Interviewer: The target is an alpha/beta hydrolase from Flavobacterium: MKNLFIAFTFLFTTSLLAQTHQIVKHNGETMDVNFIKKENNIVYYTLPQSAEEKTISQYAVSQLNEKSKSASAILSEKIQLNGKSDYKKVVVLEKHQTEGLTESGIITSFYGGLKGESPLSFSDSGEKRLKENAALKESPFIVIISNNPKDLKAILYTY

The starting minibinder is: STAPEQIEINYNILLRRFQDWLAANPDLSEEELRELTANFQEDVADMIEDVLEEAAERAAQGGQ

A model of the two together, with the target as the first chain:
């Protein structure tokens, strides 16, 4: 009975040390992980020697490499921004979608155009202005803090 | 009203909005002020284009 318990304990410990995949981030960092699943633009994984489920934004991940098959999957393309005209490429995220991205600042913007006269019509114009200003700062991701005529702000995220 | 007159009216509205916003946010860095001024200038440029486009549309729709 002791030998069976020791062997069972060893198998459990060995499972926690296993690494199934490598996450390659767009910032060049890599992590050896145990991949769980990809769902709603979030990658779920554990680190070696831990059962704690962790997350990383799929937007932060270039490739997911499966070690047993020497197989590679592209999870996202790196967004390239060349001035404010690229504002449509800027992605608006919720806070929980930013894990693994780098917060690079907060922007305050102004929009006073006449097309944004009502609160309902301002929102699209305000979002566009925030994306334009983010694109000028080469920030591919934003989390909107406020979007109204008196307060137009976002948190910038980069790789 | 004429396109130049409408531009003047609309510019004064935009300018008042920008001035009121600046008065409410007095502690801007030089960089922030430069960025917000650029946003105001873009609003003015967009307004001018809109006024001129509307005038051109009226002219095209049957000799106003």
């Amino acid at each position: 009975m002791k030998n069976l318990f020791i062997a069972f304990t060893f198998l459990f410990t060995t499972s926690l040390l296993a690494q199934t995949h490598q996450i390659v981030k767009h910032n060049g960092e890599t992590m050896d992980v145990n991949f769980i699943k990809k769902e709603n633009n979030i990658v779920y994984y554990t680190l070696p020697q831990s059962a704690e489920e962790k997350t990383i934004s799929q937007y932060a991940v270039s490739q997911l490499n499966e070690k047993s098959k020497s197989a590679s999957a592209i999870l996202s393309e790196k967004i390239q921004l060349n001035g404010k005209s690229d504002y449509k490429k800027v992605v608006v995220l919720e806070k929980h979608q930013t894990e693994g991205l780098t917060e690079s600042g907060i922007i305050t913007s102004f929009y006073g155009g006449l097309k944004g006269e009502s609160p309902l019509s301002f929102s699209d114009s305000g979002e566009k202005r925030l994306k334009e200003n983010a694109a000028l700062k080469e920030s591919p991701f934003i989390v909107i803090i406020s979007n109204n005529p008196k307060d137009l702000k976002a948190i910038l995220y980069t790789y | 009203s004429t396109a130049p007159e409408q531009i003047e009216i609309n510019y004064n509205i935009l300018l008042r909005r920008f001035q009121d916003w600046l008065a409410a946010n007095p502690d801007l860095s030089e960089e922030e002020l430069r960025e917000l001024t650029a946003n105001f200038q873009e609003d003015v440029a967009d307004m001018i284009e809109d006024v001129l486009e509307e005038a051109a549309e009226r002219a095209a729709q049957g000799g106003q």

Designer: Every structure and every effect on binding here is a computed prediction, not a measurement.

Interviewer: The first step is Phe40Met, where the binder's second helix touches the target's Phe110. Does it tighten or loosen the modelled complex?

Designer: It loosens it, so the start remains the current lead. Methionine still reaches target Phe110, but binder Leu14 loses target Gly113. An aromatic ring probably suits that aromatic neighbour better than a flexible chain.

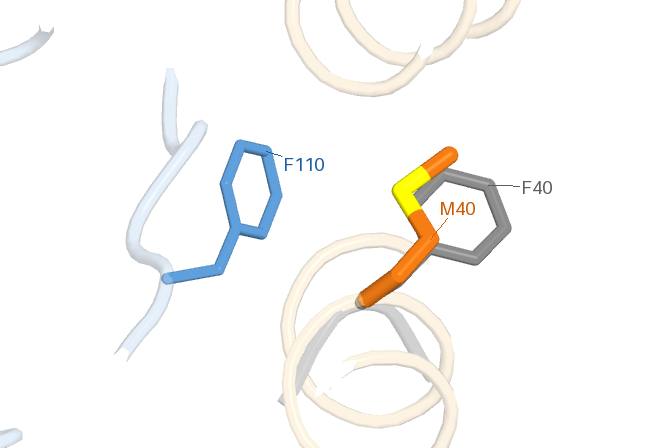
Phe40Met beside target Phe110, with the old side chain gray, the new one orange and the target blue. These views use one predicted model apiece and draw its polar contacts as dashes; the discussion ignores those that don't recur across predictions.

Interviewer: Leu14, on the binder's first helix, rests against target Gly113 and Leu114. Does Leu14Trp damage binding?

Designer: Predicted binding suffers badly, and no reliable bound arrangement emerges. Tryptophan may be too bulky beside this loop.

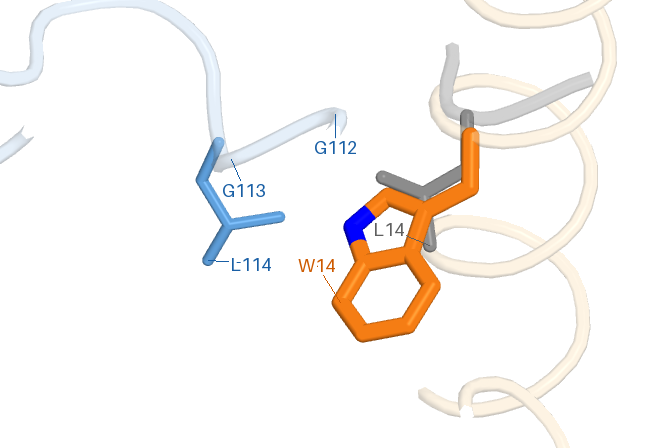
Leu14Trp with target Gly112, Gly113 and Leu114.

Interviewer: Binder Ile13 touches target Leu114, while binder Asn39 hydrogen-bonds to the target's Phe110 backbone, Arg129 and Asn133. Would Ile13Glu + Asn39Tyr beat the current lead?

Designer: It is expected to fall far short. Binder Glu13 keeps its contact, but the tyrosine loses target Phe110, backbone bond included. That may be the cost, though neither edit is isolated.

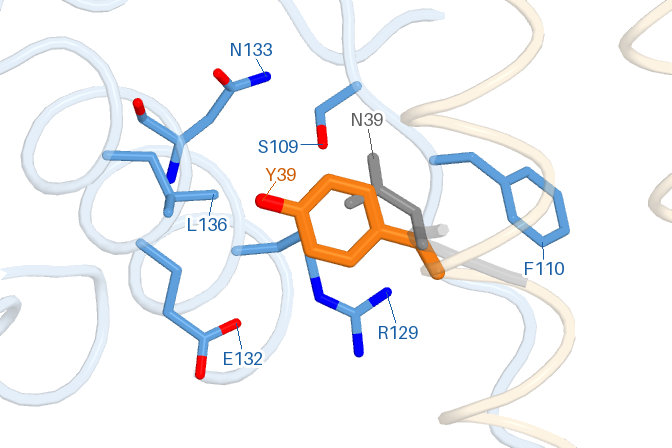
Asn39Tyr with target Phe110, Arg129 and Asn133.

Interviewer: Binder Trp21 lies against target Thr108 and Phe110. How does Trp21Leu alter recognition?

Designer: Predicted recognition improves, and the edit carries forward. Leucine keeps only target Phe110, which binder Arg17 now also touches, and binder Asn25 hydrogen-bonds to target Lys153. A few other contacts drop away, but the smaller side chain may let the helix settle better.

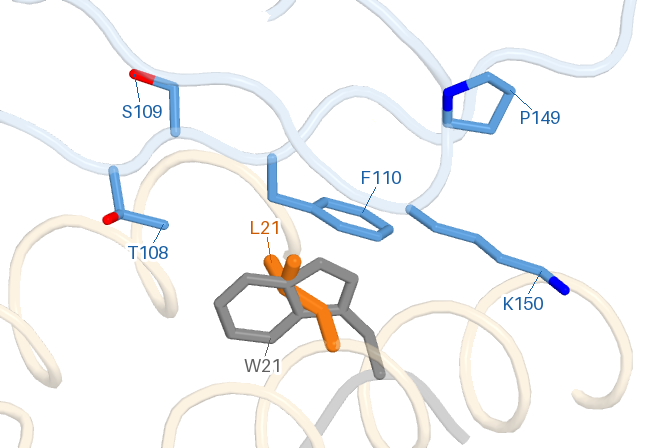
Trp21Leu with target Thr108, Phe110 and Lys150.

Interviewer: That leucine touches target Phe110, and binder Glu32 grazes target Ile106. What does Leu21Ala + Glu32Asp do to binding?

Designer: It strengthens predicted binding, so both edits join the current lead. Each position keeps its contact, while binder Ala24 gains target Lys150 and binder Arg17 regains its fit against target Gly112. Shorter side chains may allow a closer approach.

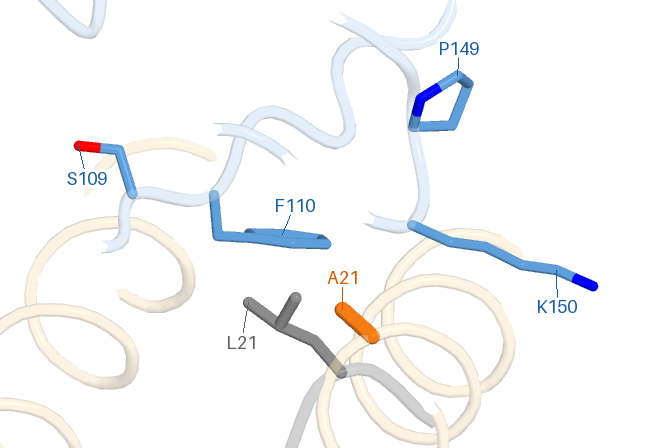
Leu21Ala with target Phe110, Pro149 and Lys150.

Interviewer: Next is Leu14Gly + Ala21Met + Asp32Lys + Leu36Phe. In order, the old residues meet the target at Gly112 and Leu114, at Phe110, faintly at Ile106, and along Thr108 to Phe110. Tighter or looser?

Designer: The modelled complex is much looser. The lysine bonds to the target's Thr108 backbone, and the methionine and phenylalanine keep their partners, but glycine only skims the loop. Binder Glu31 also loses its salt bridge to target Lys137. Glycine may cost both packing and helix stability.

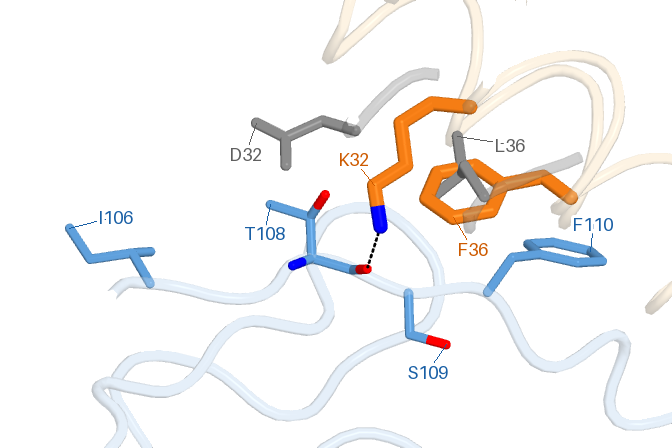
Leu36Phe + Asp32Lys with target Ile106, Thr108 and Phe110.

Interviewer: Binder Leu14 sits against target Gly112 and Leu114, and binder Phe18, Asn39 and Phe40 all contact target Phe110. Does Leu14Ile + Phe18Val + Asn39Ser + Phe40Trp harm binding?

Designer: Severely, by prediction, and the binder has no dependable placement. Reshaping so much around target Phe110 probably spoils the fit.

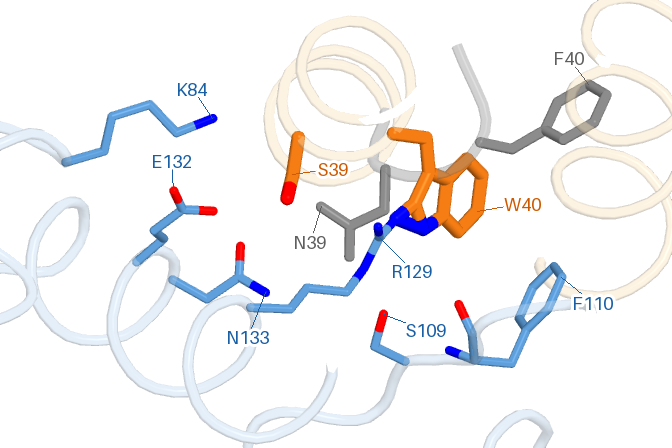
Asn39Ser + Phe40Trp with target Phe110, Arg129 and Asn133.

Interviewer: Binder Leu36 spans target Thr108, Ser109 and Phe110. If built, would Leu36Ala outdo the current lead?

Designer: Probably not; it is predicted to fall short. Alanine merely brushes target Phe110, suggesting that this position needs more nonpolar bulk.

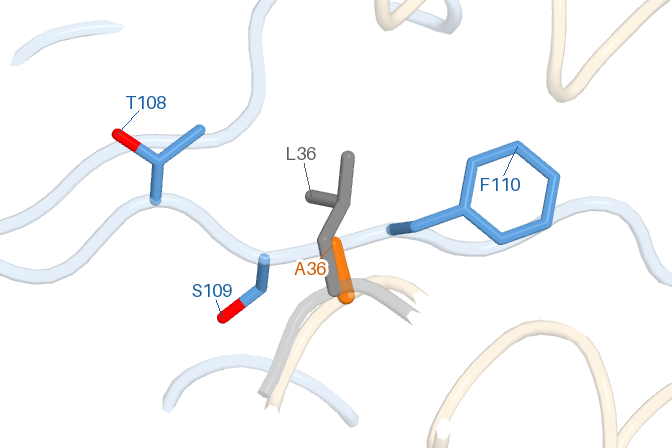
Leu36Ala with target Thr108, Ser109 and Phe110.

Interviewer: Leu28, in the binder's loop, touches target Thr108, and binder Glu35 forms a salt bridge with target Lys137. How does Leu28Met + Glu35Leu affect recognition?

Designer: Computed recognition worsens sharply. Methionine finds no lasting contact, and leucine trades the salt bridge for a touch on target Asn133. Binder Asp32 picks up target Lys137, apparently without making up for those losses or for binder Arg17 leaving target Gly112.

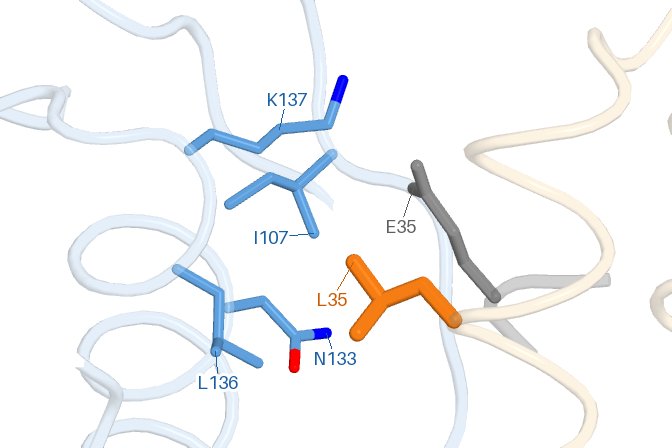
Glu35Leu with target Asn133, Leu136 and Lys137.

Interviewer: Binder Ile13 grazes target Leu114, and binder Arg17 bonds to the backbone of target Gly112 and Gly113. Binder Glu42 and Asp43 pair with target Lys84 and Arg129 respectively. Would Ile13Met + Arg17Asp + Glu42Arg + Asp43Glu compromise the hold?

Designer: Yes, the predicted hold is far weaker, with no trustworthy pose. The charge reversals are plausible culprits, since aspartate cannot donate arginine's hydrogen bonds and arginine would repel the target's lysine.

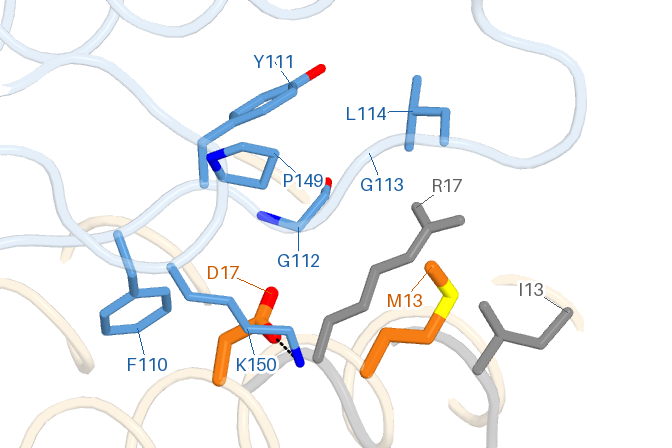
Arg17Asp + Ile13Met with target Gly112, Gly113 and Leu114.

Interviewer: Binder Asp20 touches target Lys150, binder Glu31 and Glu35 pair with target Lys137, and binder Asn39 bonds to target Phe110 and Asn133. What does Asp20Leu + Glu31Leu + Glu35Met + Asn39Met do?

Designer: It greatly weakens modelled binding. Neither leucine keeps a stable contact, and the methionines touch the target without the former polar bonds. Greasy contact seems a poor substitute on this charged surface.

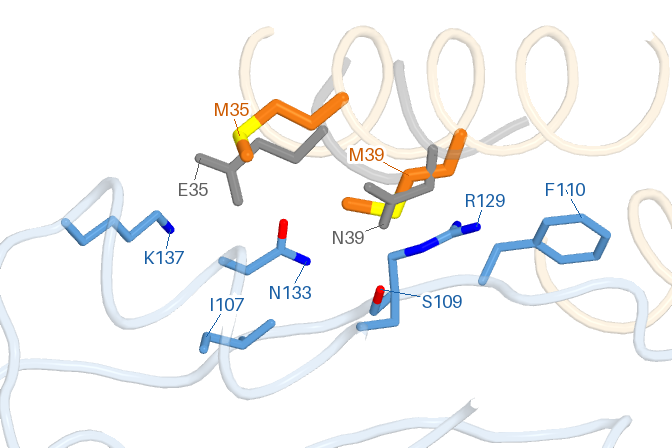
Asn39Met + Glu35Met with target Arg129, Asn133 and Lys137.

Interviewer: In Ala21Met + Glu35Trp + Asn39Gln + Glu54Asp, the old alanine and asparagine contact target Phe110, and the glutamates pair with target Lys137 and Lys115. Does the complex tighten or loosen?

Designer: It loosens markedly in the model. Methionine keeps target Phe110 and tryptophan spreads over target Asn133, Leu136 and Lys137, but both salt bridges go. Glutamine also misses the backbone bond to target Phe110. These polar losses probably add up.

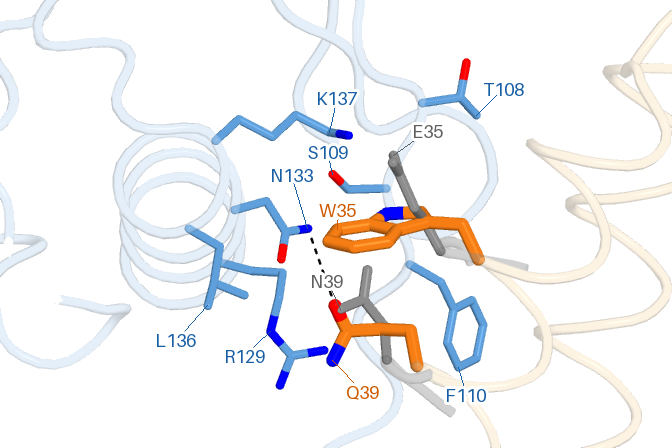
Asn39Gln + Glu35Trp with target Phe110, Asn133 and Lys137.

Interviewer: Binder Asp32 only skims target Ile106. Does Asp32Glu damage binding?

Designer: No, predicted binding is stable, and the current lead keeps aspartate. Glutamate adds a hydrogen bond to target Thr108 without evident benefit, which suggests that Leu21Ala drove the earlier paired gain.

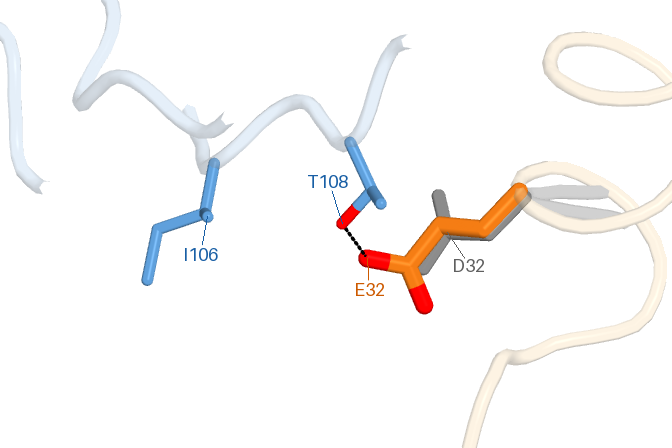
Asp32Glu with target Ile106 and Thr108.

Interviewer: Binder Ala21 touches target Phe110. Would Ala21Phe beat the current lead?

Designer: Probably not; they are predicted to be about even, so alanine stays. The ring adds target Thr108 and Lys150, but binder Arg17, Ala24 and Asn25 each give up a contact, perhaps cancelling the gain.

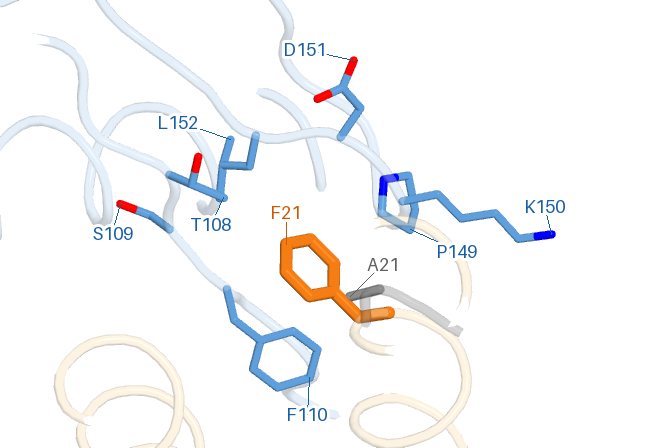
Ala21Phe with target Thr108, Phe110 and Lys150.

Interviewer: Binder Ala21 and Phe40 meet target Phe110, binder Asp32 brushes target Ile106, and binder Asp43 links the target's Gly112 backbone and Arg129. How does Ala21Leu + Asp32Phe + Phe40Ala + Asp43Phe change recognition?

Designer: Predicted recognition is far worse, with no credible docking. Removing the ring at binder position 40 and the acid at 43 could each contribute.

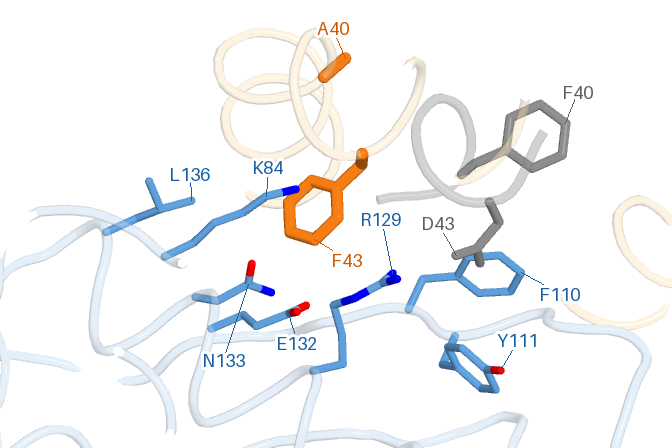
Asp43Phe + Phe40Ala, laid onto the earlier design's pose, with target Phe110, Tyr111 and Arg129.

Interviewer: Ala21Arg + Leu28His + Glu31Lys + Asp43Trp replaces partners of target Phe110, Thr108, Lys137 and Arg129, respectively. Is the hold likely to suffer?

Designer: Yes, heavily, according to the prediction, which settles on no clear arrangement. The new lysine may repel target Lys137, and tryptophan cannot supply aspartate's salt bridge.

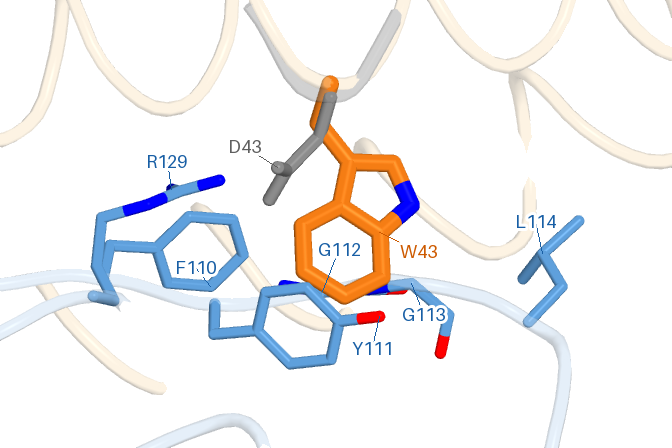
Asp43Trp, laid onto the earlier design's pose, with target Gly112, Leu114 and Arg129.

Interviewer: Binder Asn10 rests on target Leu114, which binder Met47 scarcely reaches. What does Asn10Leu + Met47Phe do to binding?

Designer: It weakens computed binding greatly. Leucine keeps target Leu114, phenylalanine finds no consistent partner, and binder Arg17 loses its packing against target Gly112. These small changes don't explain so large a drop.

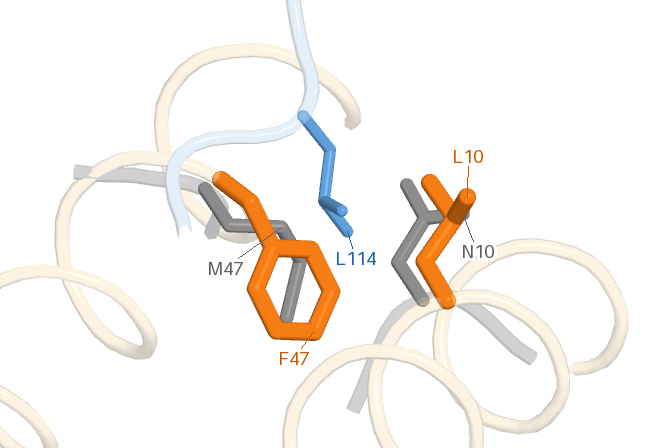
Asn10Leu + Met47Phe with target Leu114.

Interviewer: Binder Ala21 and Leu36 contact target Phe110, binder Glu35 pairs with target Lys137, and binder Asn39 sits among target Phe110, Arg129 and Asn133. Does Ala21Phe + Glu35Asp + Leu36Val + Asn39Asp tighten or loosen the complex?

Designer: It tightens the modelled complex and becomes the current lead. Binder Asp39 keeps asparagine's hydrogen bonds and adds a salt bridge to target Arg129. Binder Asp35 and Val36 retain their partners, and the phenylalanine adds target Lys150. Gaining charge without changing shape at position 39 is a plausible reason, but no variant isolates it.

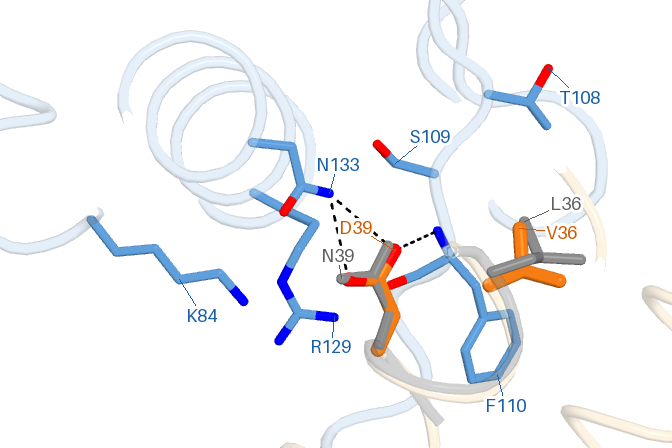
Asn39Asp + Leu36Val with target Thr108, Phe110, Arg129 and Asn133.

Interviewer: Binder Phe21 now lies against target Phe110 and Lys150. Does Phe21Asn hurt binding?

Designer: Predicted binding suffers greatly, so phenylalanine stays. Asparagine still touches target Phe110, but it and binder Ala24 and Asn25 all lose target Lys150. Since alanine served well earlier, polarity is a likelier problem than size.

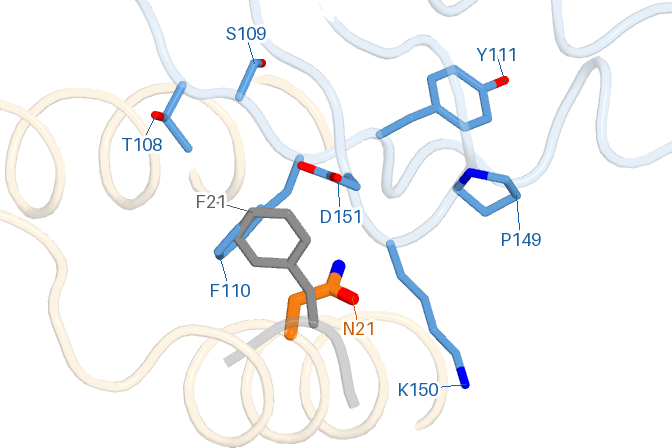
Phe21Asn with target Phe110, Pro149 and Lys150.

Interviewer: Which design ranks best overall?

Designer: The one carrying Trp21Phe + Glu32Asp + Glu35Asp + Leu36Val + Asn39Asp, predicted to bind far better than the start: STAPEQIEINYNILLRRFQDFLAANPDLSEEDLRDVTADFQEDVADMIEDVLEEAAERAAQGGQ

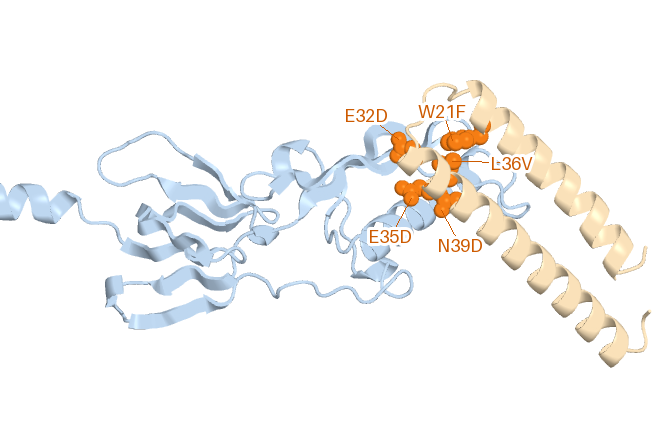
The final complex, with the target pale blue, the binder pale orange and side chains that differ from the start as orange spheres.

Interviewer: What does this target want from a binder?

Designer: The predictions favor a nonpolar cradle for target Phe110, built from binder Phe18 and Phe40, leucine or valine at 36, and alanine or phenylalanine at 21. Along the target's loop from Gly112 to Leu114, they favor keeping binder Leu14 for packing and Arg17 for backbone hydrogen bonds.

Around that core, they favor acids facing the target's positive charges. Binder Asp39 and Asp43 each combine a backbone hydrogen bond with a salt bridge to target Arg129. Binder Glu31 and Asp35 meet target Lys137, while binder Glu42 and Asp50 meet target Lys84 and Lys115.

On the binder, single edits argue against tryptophan at 14, asparagine or tryptophan at 21, alanine at 36 and methionine at 40. Less certainly, because the edits came in groups, the predictions also favor keeping position 39 short and avoiding the removal or reversal of interface charges.